The target, a VOC domain-containing protein from Mucor: MFKPTIESIDHIVVAVSDIEKSAEWYHTMLGMTIQRFKTPSAPNQDRIALGFGQQKINLHQRDIEVFPVCKKPALEGTADFCLISKQPVEDFLRHWKEHFCELAVETPVKRTGAQGQLLSAYVYDLDGNLVEVSNYVE

The starting design, an 80-residue minibinder: QLASLADVLSSAELRRFRRAALRARDGTAAERRAVVRRFRRALRRAERRSGSPVDLELAVKLFAKFAKFVSPLWTDEDFQ

Predicted starting complex, target first:
């Protein structure tokens, strides 16, 4: 009998209004690596992914030519995801403040994560997507 | 020693200038330059208030970087 198992998330998609501006934002604010590519199925479209750890985020503008797609169009500002860092989240908050980012919460908050308790900082990206950066608390 | 932006401007002040840049992004060049002049004045006031020098050019560079994120109409000339 087949018993399905999943190892990890490889990537997610985040809807943005401008993949170039968002790529620079994610690079500056989170230290992600900008990866540029094109696909055979849409060779006229530049694509951007943001690498970190063993994962990536694919940035999609509304006019992206891809298949398959969600049943509803992706909208900017609807993504909500959590990233783990070993760097203190207070340092992320200071960095974001100095870059005039819109903080969702001014101070770190406690959350329950997949592996235990988190101390979390929250920022909005350029399109209102909610980005959480967290430390696991021992 | 030079003070950082987060040490000399409050969160409320940083939010106020963030909002000012957003309001000015679709305005005239004069409106955008007025925002930059207000920001420079706020930095000099913060320098006097703290008694420590502020890295004014870094602070303006960070503000300019944000402004350009939110609109192509924000240009380097606006930050002279």
């Amino acid at each position: 009998m087949f018993k399905p198992t999943i190892e990890s998330i490889d990537h997610i998609v985040v809807a943005v209004s401008d993949i170039e501006k968002s790529a620079e934002w994610y690079h500056t604010m989170l230290g992600m690596t900008i990866q540029r590519f094109k696909t055979p199925s849409a060779p006229n479209q530049d694509r951007i992914a943001l690498g970190f750890g063993q994962q990536k985020i694919n940035l999609h503008q509304r006019d992206i030519e891809v298949f398959p797609v969600c049943k509803k169009p992706a909208l900017e500002g609807t993504a909500d995801f959590c990233l783990i860092s070993k760097q203190p989240v207070e340092d992320f908050l200071r960095h974001w403040k100095e870059h005039f980012c819109e903080l969702a919460v001014e101070t770190p908050v406690k959350r329950t994560g997949a592996q235990g308790q988190l101390l979390s900082a929250y920022v909005y990206d350029l399109d209102g997507n909610l980005v959480e950066v967290s430390n696991y608390v021992e | 020693q030079l003070a950082s932006l987060a040490d000399v401007l409050s969160s409320a002040e940083l939010r106020r200038f963030r909002r000012a840049a957003l309001r000015a992004r679709d305005g005239t060049a004069a409106e955008r330059r007025a925002v930059v002049r207000r920001f420079r004045r706020a930095l000099r006031r913060a320098e006097r208030r703290s008694g420590s020098p502020v890295d004014l050019e870094l602070a303006v560079k960070l503000f300019a970087k944000f402004a350009k994120f939110v609109s192509p109409l924000w240009t380097d000339e606006d930050f002279q």

The site comprised two neighboring target patches: R94 to E106, including the loop residue F100, and K21 to T28 plus L126. The binder met them with its N-terminal loop and three helices. All structures and outcomes here were computed, and none was checked experimentally.

F66L replaced a ring in binder helix 3 that rested against target F100. The swap was expected to lower affinity sharply, and no reliable bound structure emerged. Leucine is also hydrophobic, so the ring's size or flat face probably mattered.

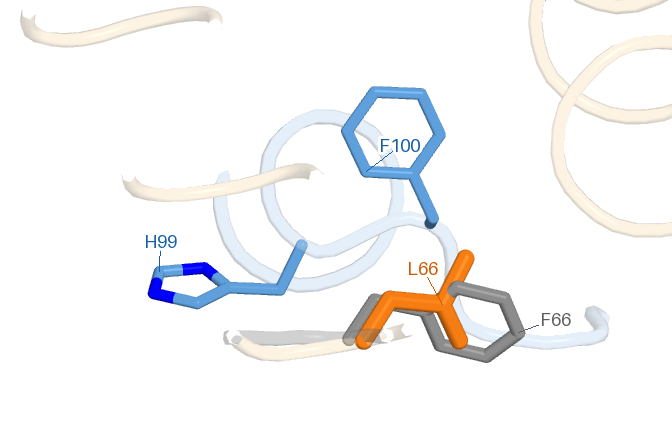
F66L near target H99 and F100, with the old side chain gray, the new one orange and target residues blue. Only one of the repeated predictions is pictured each time, with dashes for its possible hydrogen bonds; the description keeps to bonds found in a majority of the models.

In R25K+K68R+F69L, binder R25 had no stable contact, K68 grazed target K21, and F69 lay against target E24, W25 and L126. With these swaps in place, the binder was predicted to outperform the start, and it became the running best. L69 settled against target K21 and E24, while K25 and R68 behaved like their predecessors. Leucine may have fitted those side chains' carbon stems better, though it was never tested alone.

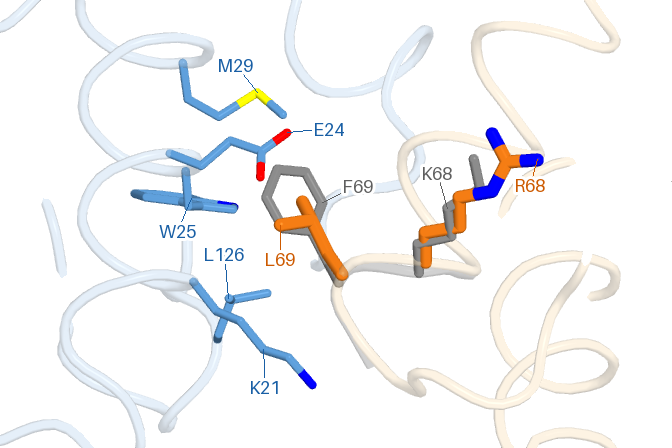
F69L and K68R beside target K21, E24, W25 and L126.

D7Y+K65A+L69R altered a salt bridge to target R94, a hydrogen bond to target T28, and packing against target K21 and E24, respectively. In predicted binding, this was a large step backward. The binder could not be placed reliably, perhaps because two polar links went at once.

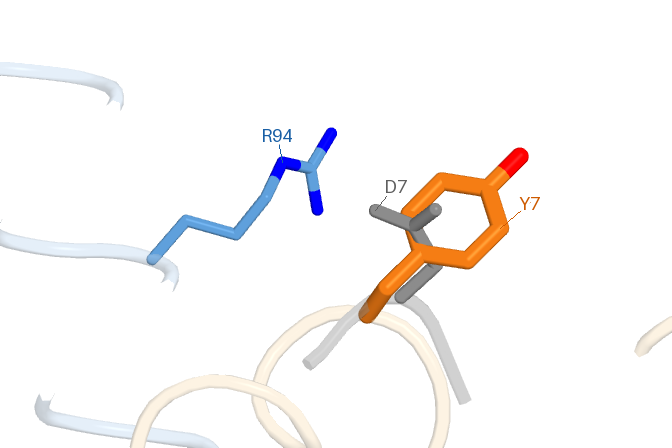
D7Y near target R94, overlaid on the earlier pose.

R18W+L69E+S71W changed L69, the S71 that brushed target K21, and R18. That helix 1 arginine hydrogen-bonded to the target's F100 backbone, touched C101 and formed a salt bridge with E102. Computed affinity was far lower, with no convincing pose. Tryptophan cannot replace the charge pair, and E69 may have repelled target E24.

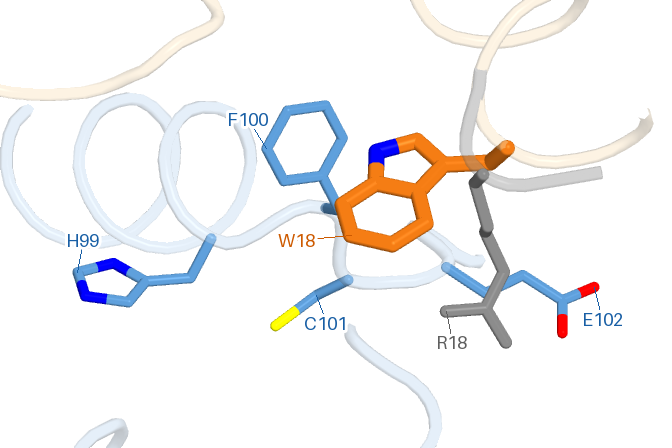
R18W near target H99 through E102, overlaid on the earlier pose.

L5Y+L62Y+L69F put rings in place of three leucines, which touched target E98 and F100, H99, and K21 and E24, respectively. The swaps were expected to lower affinity. Y5 gained a hydrogen bond to the target's E98 backbone, Y62 reached E98, and F69 regained W25 and L126, but binder R18 lost target C101. The added bulk may have shifted the fit.

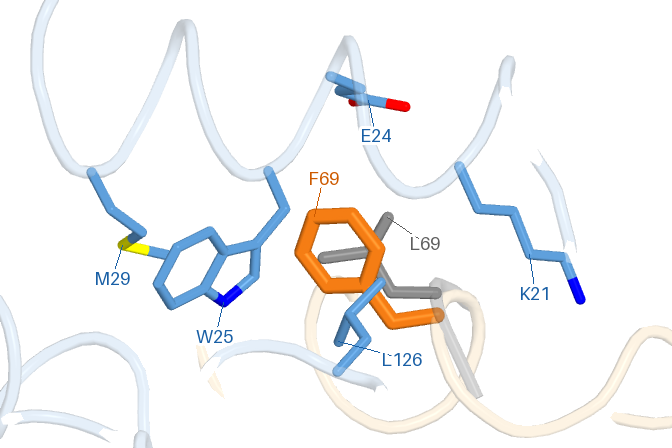
L69F among target K21, E24, W25 and L126.

L22Q+E57R+L69R changed two binder residues without stable contacts, plus the leucine against target K21 and E24. So modified, the binder was predicted to underperform the running best. R69 hydrogen-bonded to the target's H99 backbone, while binder R18 lost its hydrogen bond and salt bridge, suggesting a costly rearrangement.

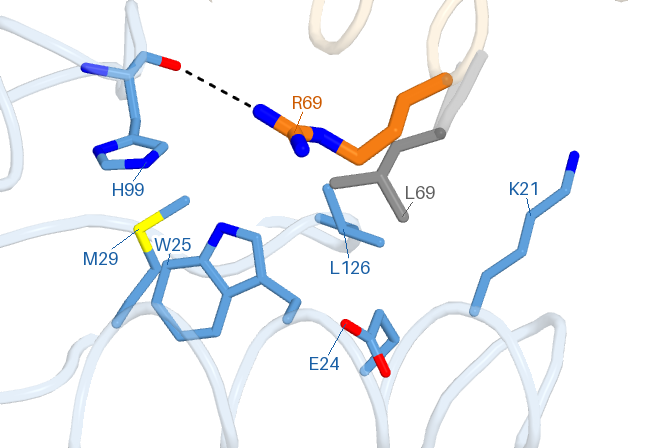
L69R with target K21, E24, W25 and H99.

In R15L+L62F+F63Q, the original residues made a salt bridge to target E106 and contacts with target H99 and F100, respectively. For modelled binding, this was a major setback. No dependable pose remained, possibly because a charge pair vanished while a polar amide arrived beside the target's ring.

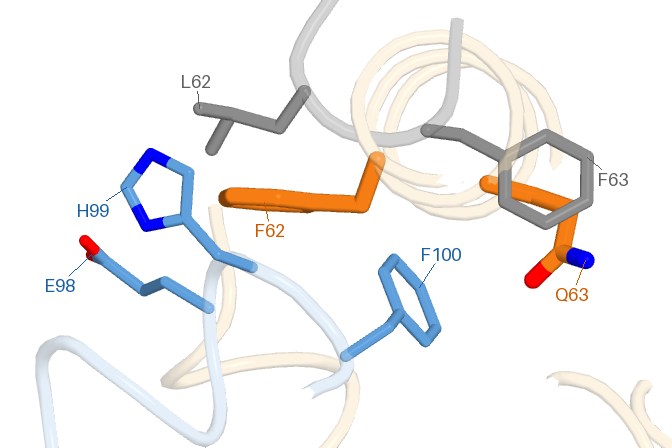
L62F and F63Q near target E98, H99 and F100.

L62E+F63D+L69F revisited the helix 3 residues touching target H99, F100, K21 and E24. Predicted affinity fell far below the running best's, and the binder found no clear placement. Burying two carboxylates near target F100 and the acidic E98 was plausibly expensive.

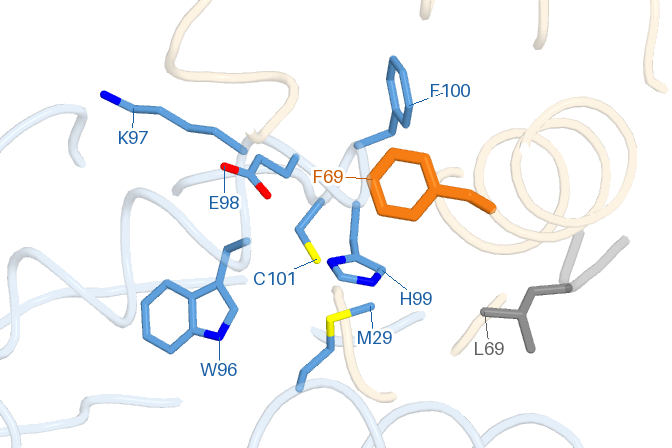
L69F overlaid on the earlier pose, with target M29 and W96 through C101.

In A6V+R15K+F63Y, binder A6 touched target E98, R15 paired with target E106, and F63 leaned on target F100. These swaps were expected to raise affinity greatly, and all were carried forward. V6 spanned target R94, K97 and E98, while K15 and Y63 kept their partners. Binder R68 gained a backbone hydrogen bond to target K21, although S4 and K65 lost their hydrogen bonds. Valine's broader packing was a plausible contributor, but no variant isolated it.

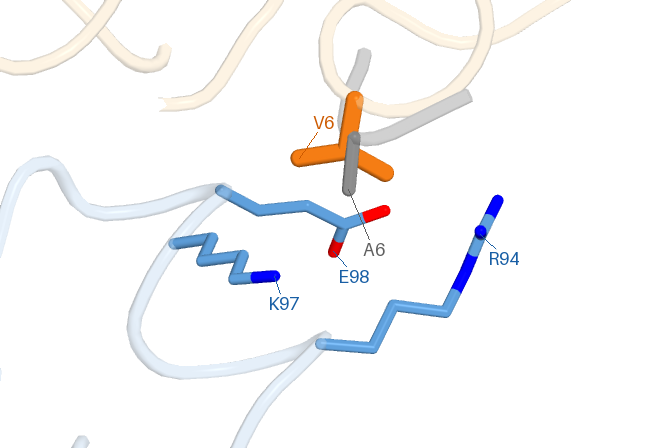
A6V beside target R94, K97 and E98.

R18Y changed only the arginine that engaged target F100, C101 and E102. With tyrosine there, the binder was predicted to underperform badly, and its pose became uncertain. This loop apparently favored a long, positive side chain able to engage both backbone and carboxylate.

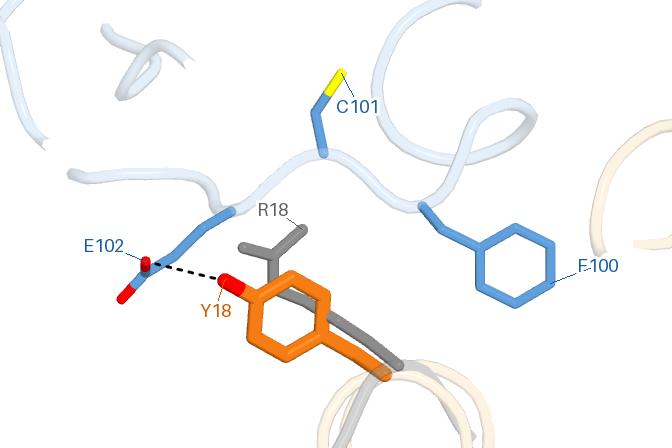
R18Y beside target F100, C101 and E102.

D7N+Y63Q+L69R replaced the partners of target R94, F100 and E24, respectively. In computed binding, it was a long step backward, leaving no trustworthy pose. Neutralizing binder D7 would remove its salt bridge, though the other swaps could have shared the blame.

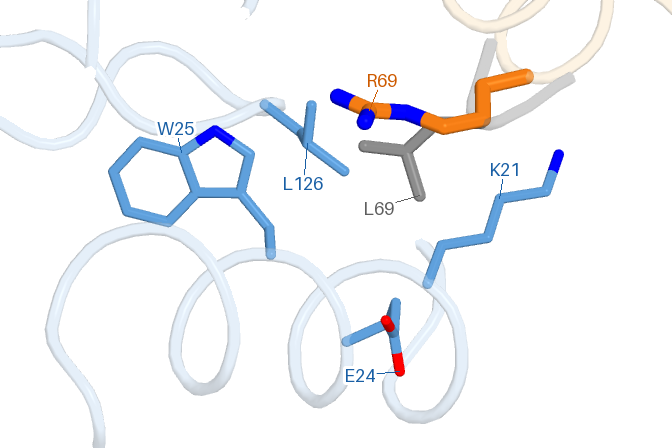
L69R near target K21, E24, W25 and L126.

L14I+R18K+L69F changed the same arginine and the leucines on target F100 and E24. Modelled affinity came out far lower. I14 still touched target F100 and F69 added W25 and L126, but K18 kept only packing against F100. Lysine made neither of arginine's polar links, suggesting that positive charge alone was insufficient.

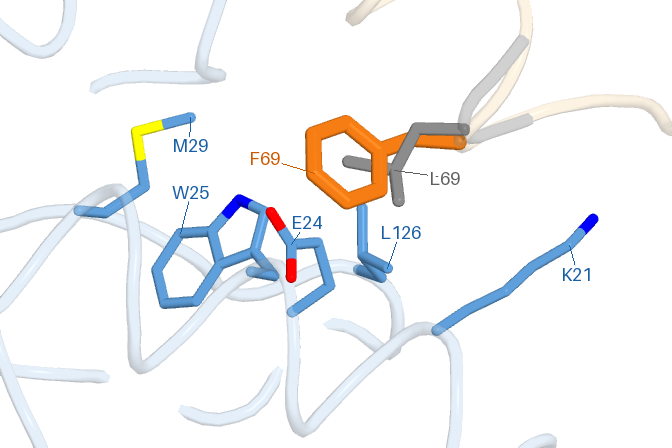
L69F beside target K21, E24, W25 and L126.

S71M swapped a binder loop serine that had no lasting target contact. It was expected to reduce affinity steeply, and no reliable complex formed. The contacts did not explain this.

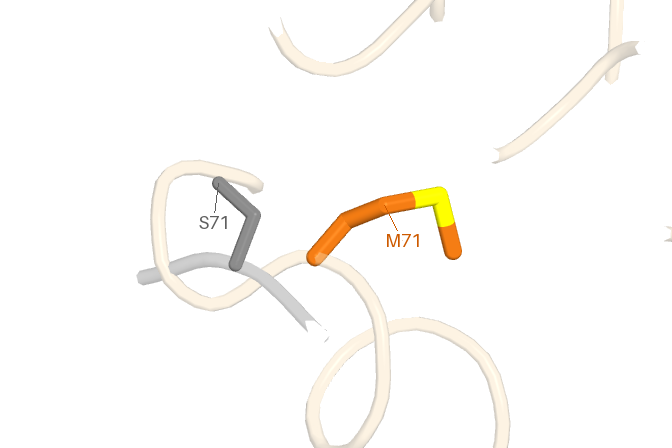
S71M overlaid on the earlier pose, with no target residue close enough to draw.

In L5F+Y63I+L69F, binder L5 and Y63 both touched target F100, and L69 touched target E24. This variant was predicted to trail the running best by a wide margin. Those contacts survived, and F5 added target E98, but binder R18 lost its salt bridge to E102. Repacking around the target's ring may have displaced the arginine.

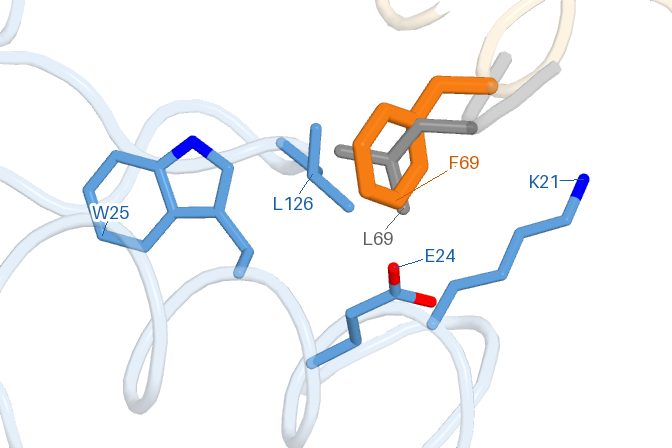
L69F with target K21, E24, W25 and L126.

In L62M+K65R+L69V, binder L62 lay against target E98 and H99, K65 skimmed target E24, T28 and H99, and L69 met target E24. In predicted binding, this was a large loss. M62 kept its partners, R65 grazed target H99, and V69 shifted to target L126 while taking over R68's backbone bond to K21. These modest changes did not readily explain the drop.

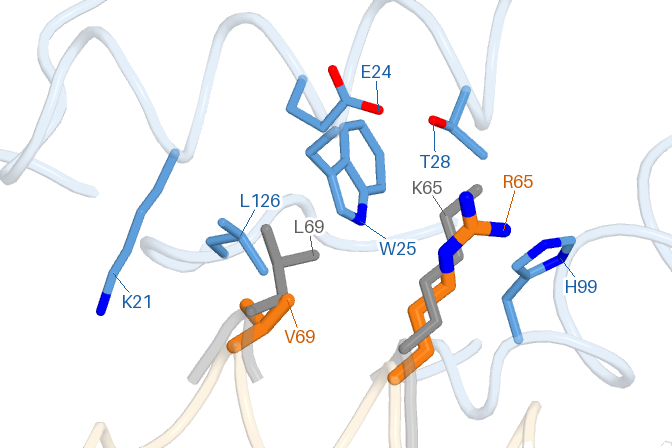
L69V and K65R near target K21, E24, T28, H99 and L126.

L14R+R18Y+K65I replaced a leucine on target F100, the arginine paired with target E102, and the lightly engaged K65. Expected affinity was much lower, with no settled pose. R18Y had done as much alone, and an arginine at binder position 14 evidently did not compensate in this combination.

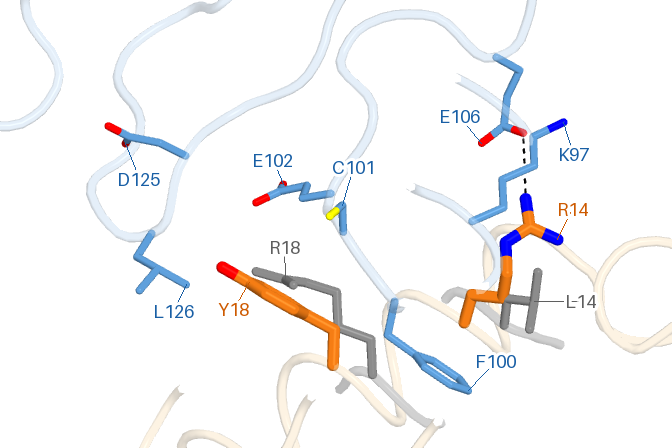
R18Y and L14R near target K97, F100, E102 and E106.

In S11A+L62I+F66M, binder S11 hydrogen-bonded to target E106, L62 touched target E98 and H99, and F66 met target F100. The swaps were expected to weaken binding considerably. I62 and M66 both reached F100, but A11 made no stable contact and binder R18 let go of target E102. Losing the ring at 66 may again have contributed.

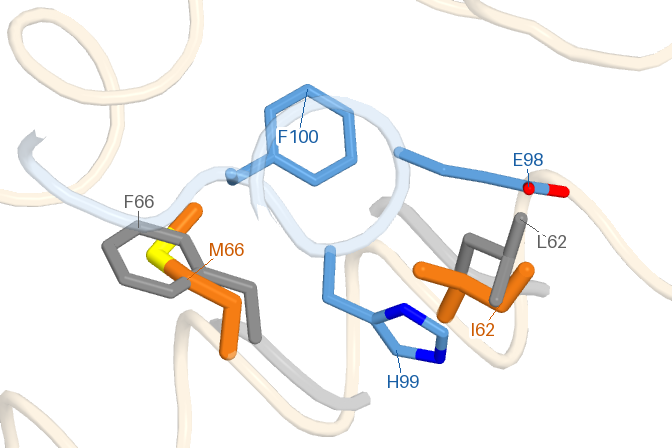
L62I and F66M beside target E98, H99 and F100.

Y63A removed a binder ring lying against target F100. With alanine in place, the binder was predicted to roughly match the running best, which kept Y63. A63 still touched F100, binder F17 joined it there, and K65 regained its hydrogen bond to target T28. Those contacts may have offset the missing ring.

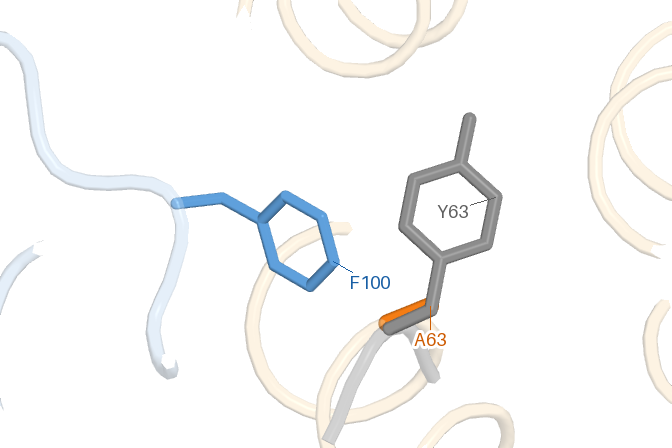
Y63A beside target F100.

F39Y added a hydroxyl to the binder's helix 2 ring, which also touched target F100. In predicted binding, it was an improvement and was kept. Y39 stayed against F100, and binder S4 recovered its hydrogen bond to target E98. The hydroxyl showed no bond of its own to the target, so any benefit was possibly indirect.

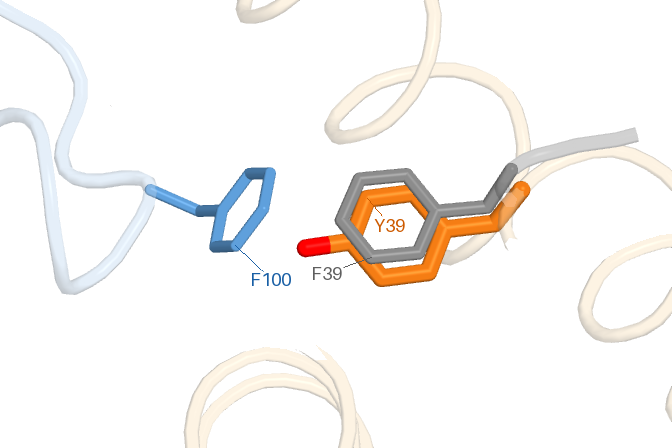
F39Y beside target F100.

The best design overall carried A6V+R15K+R25K+F39Y+F63Y+K68R+F69L and was predicted to bind far better than the start: QLASLVDVLSSAELKRFRRAALRAKDGTAAERRAVVRRYRRALRRAERRSGSPVDLELAVKLYAKFARLVSPLWTDEDFQ

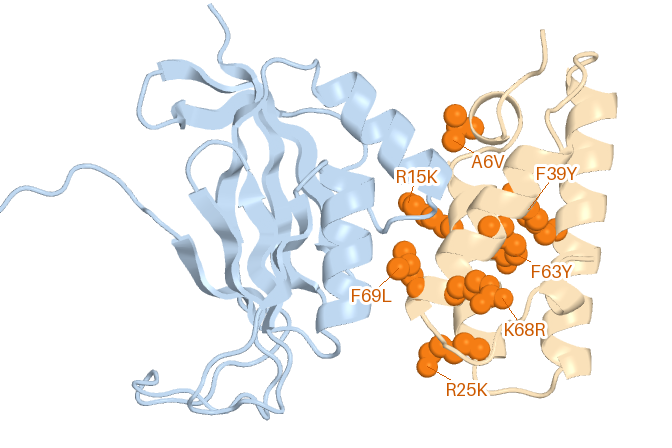
The final complex, with the target pale blue, the binder pale orange and side chains that differ from the start as orange spheres.

Taken together, the predictions favored a largely hydrophobic pocket around target F100, built from binder L5, L14, Y39, Y63 and F66. Single swaps favored phenylalanine over leucine at 66 and tyrosine over phenylalanine at 39. Position 63 did not need a ring, since alanine was tolerated, although glutamine, aspartate and isoleucine appeared only in losing combinations. Beside the pocket, the predictions favored arginine at 18, engaging the target's F100 backbone and E102. Every variant that lost that salt bridge fared worse.

Around the rim, the favored binder had valine at 6 against target R94, K97 and E98, an acid at 7 for target R94, a positive charge at 15 for target E106, and leucines at 62 and 69. Those preferences were less certain because they came from combined swaps. The predictions argued against replacing binder R18 or F66 or putting methionine at 71, and more tentatively against acids facing target E98 to F100 or a charge or ring at binder position 69.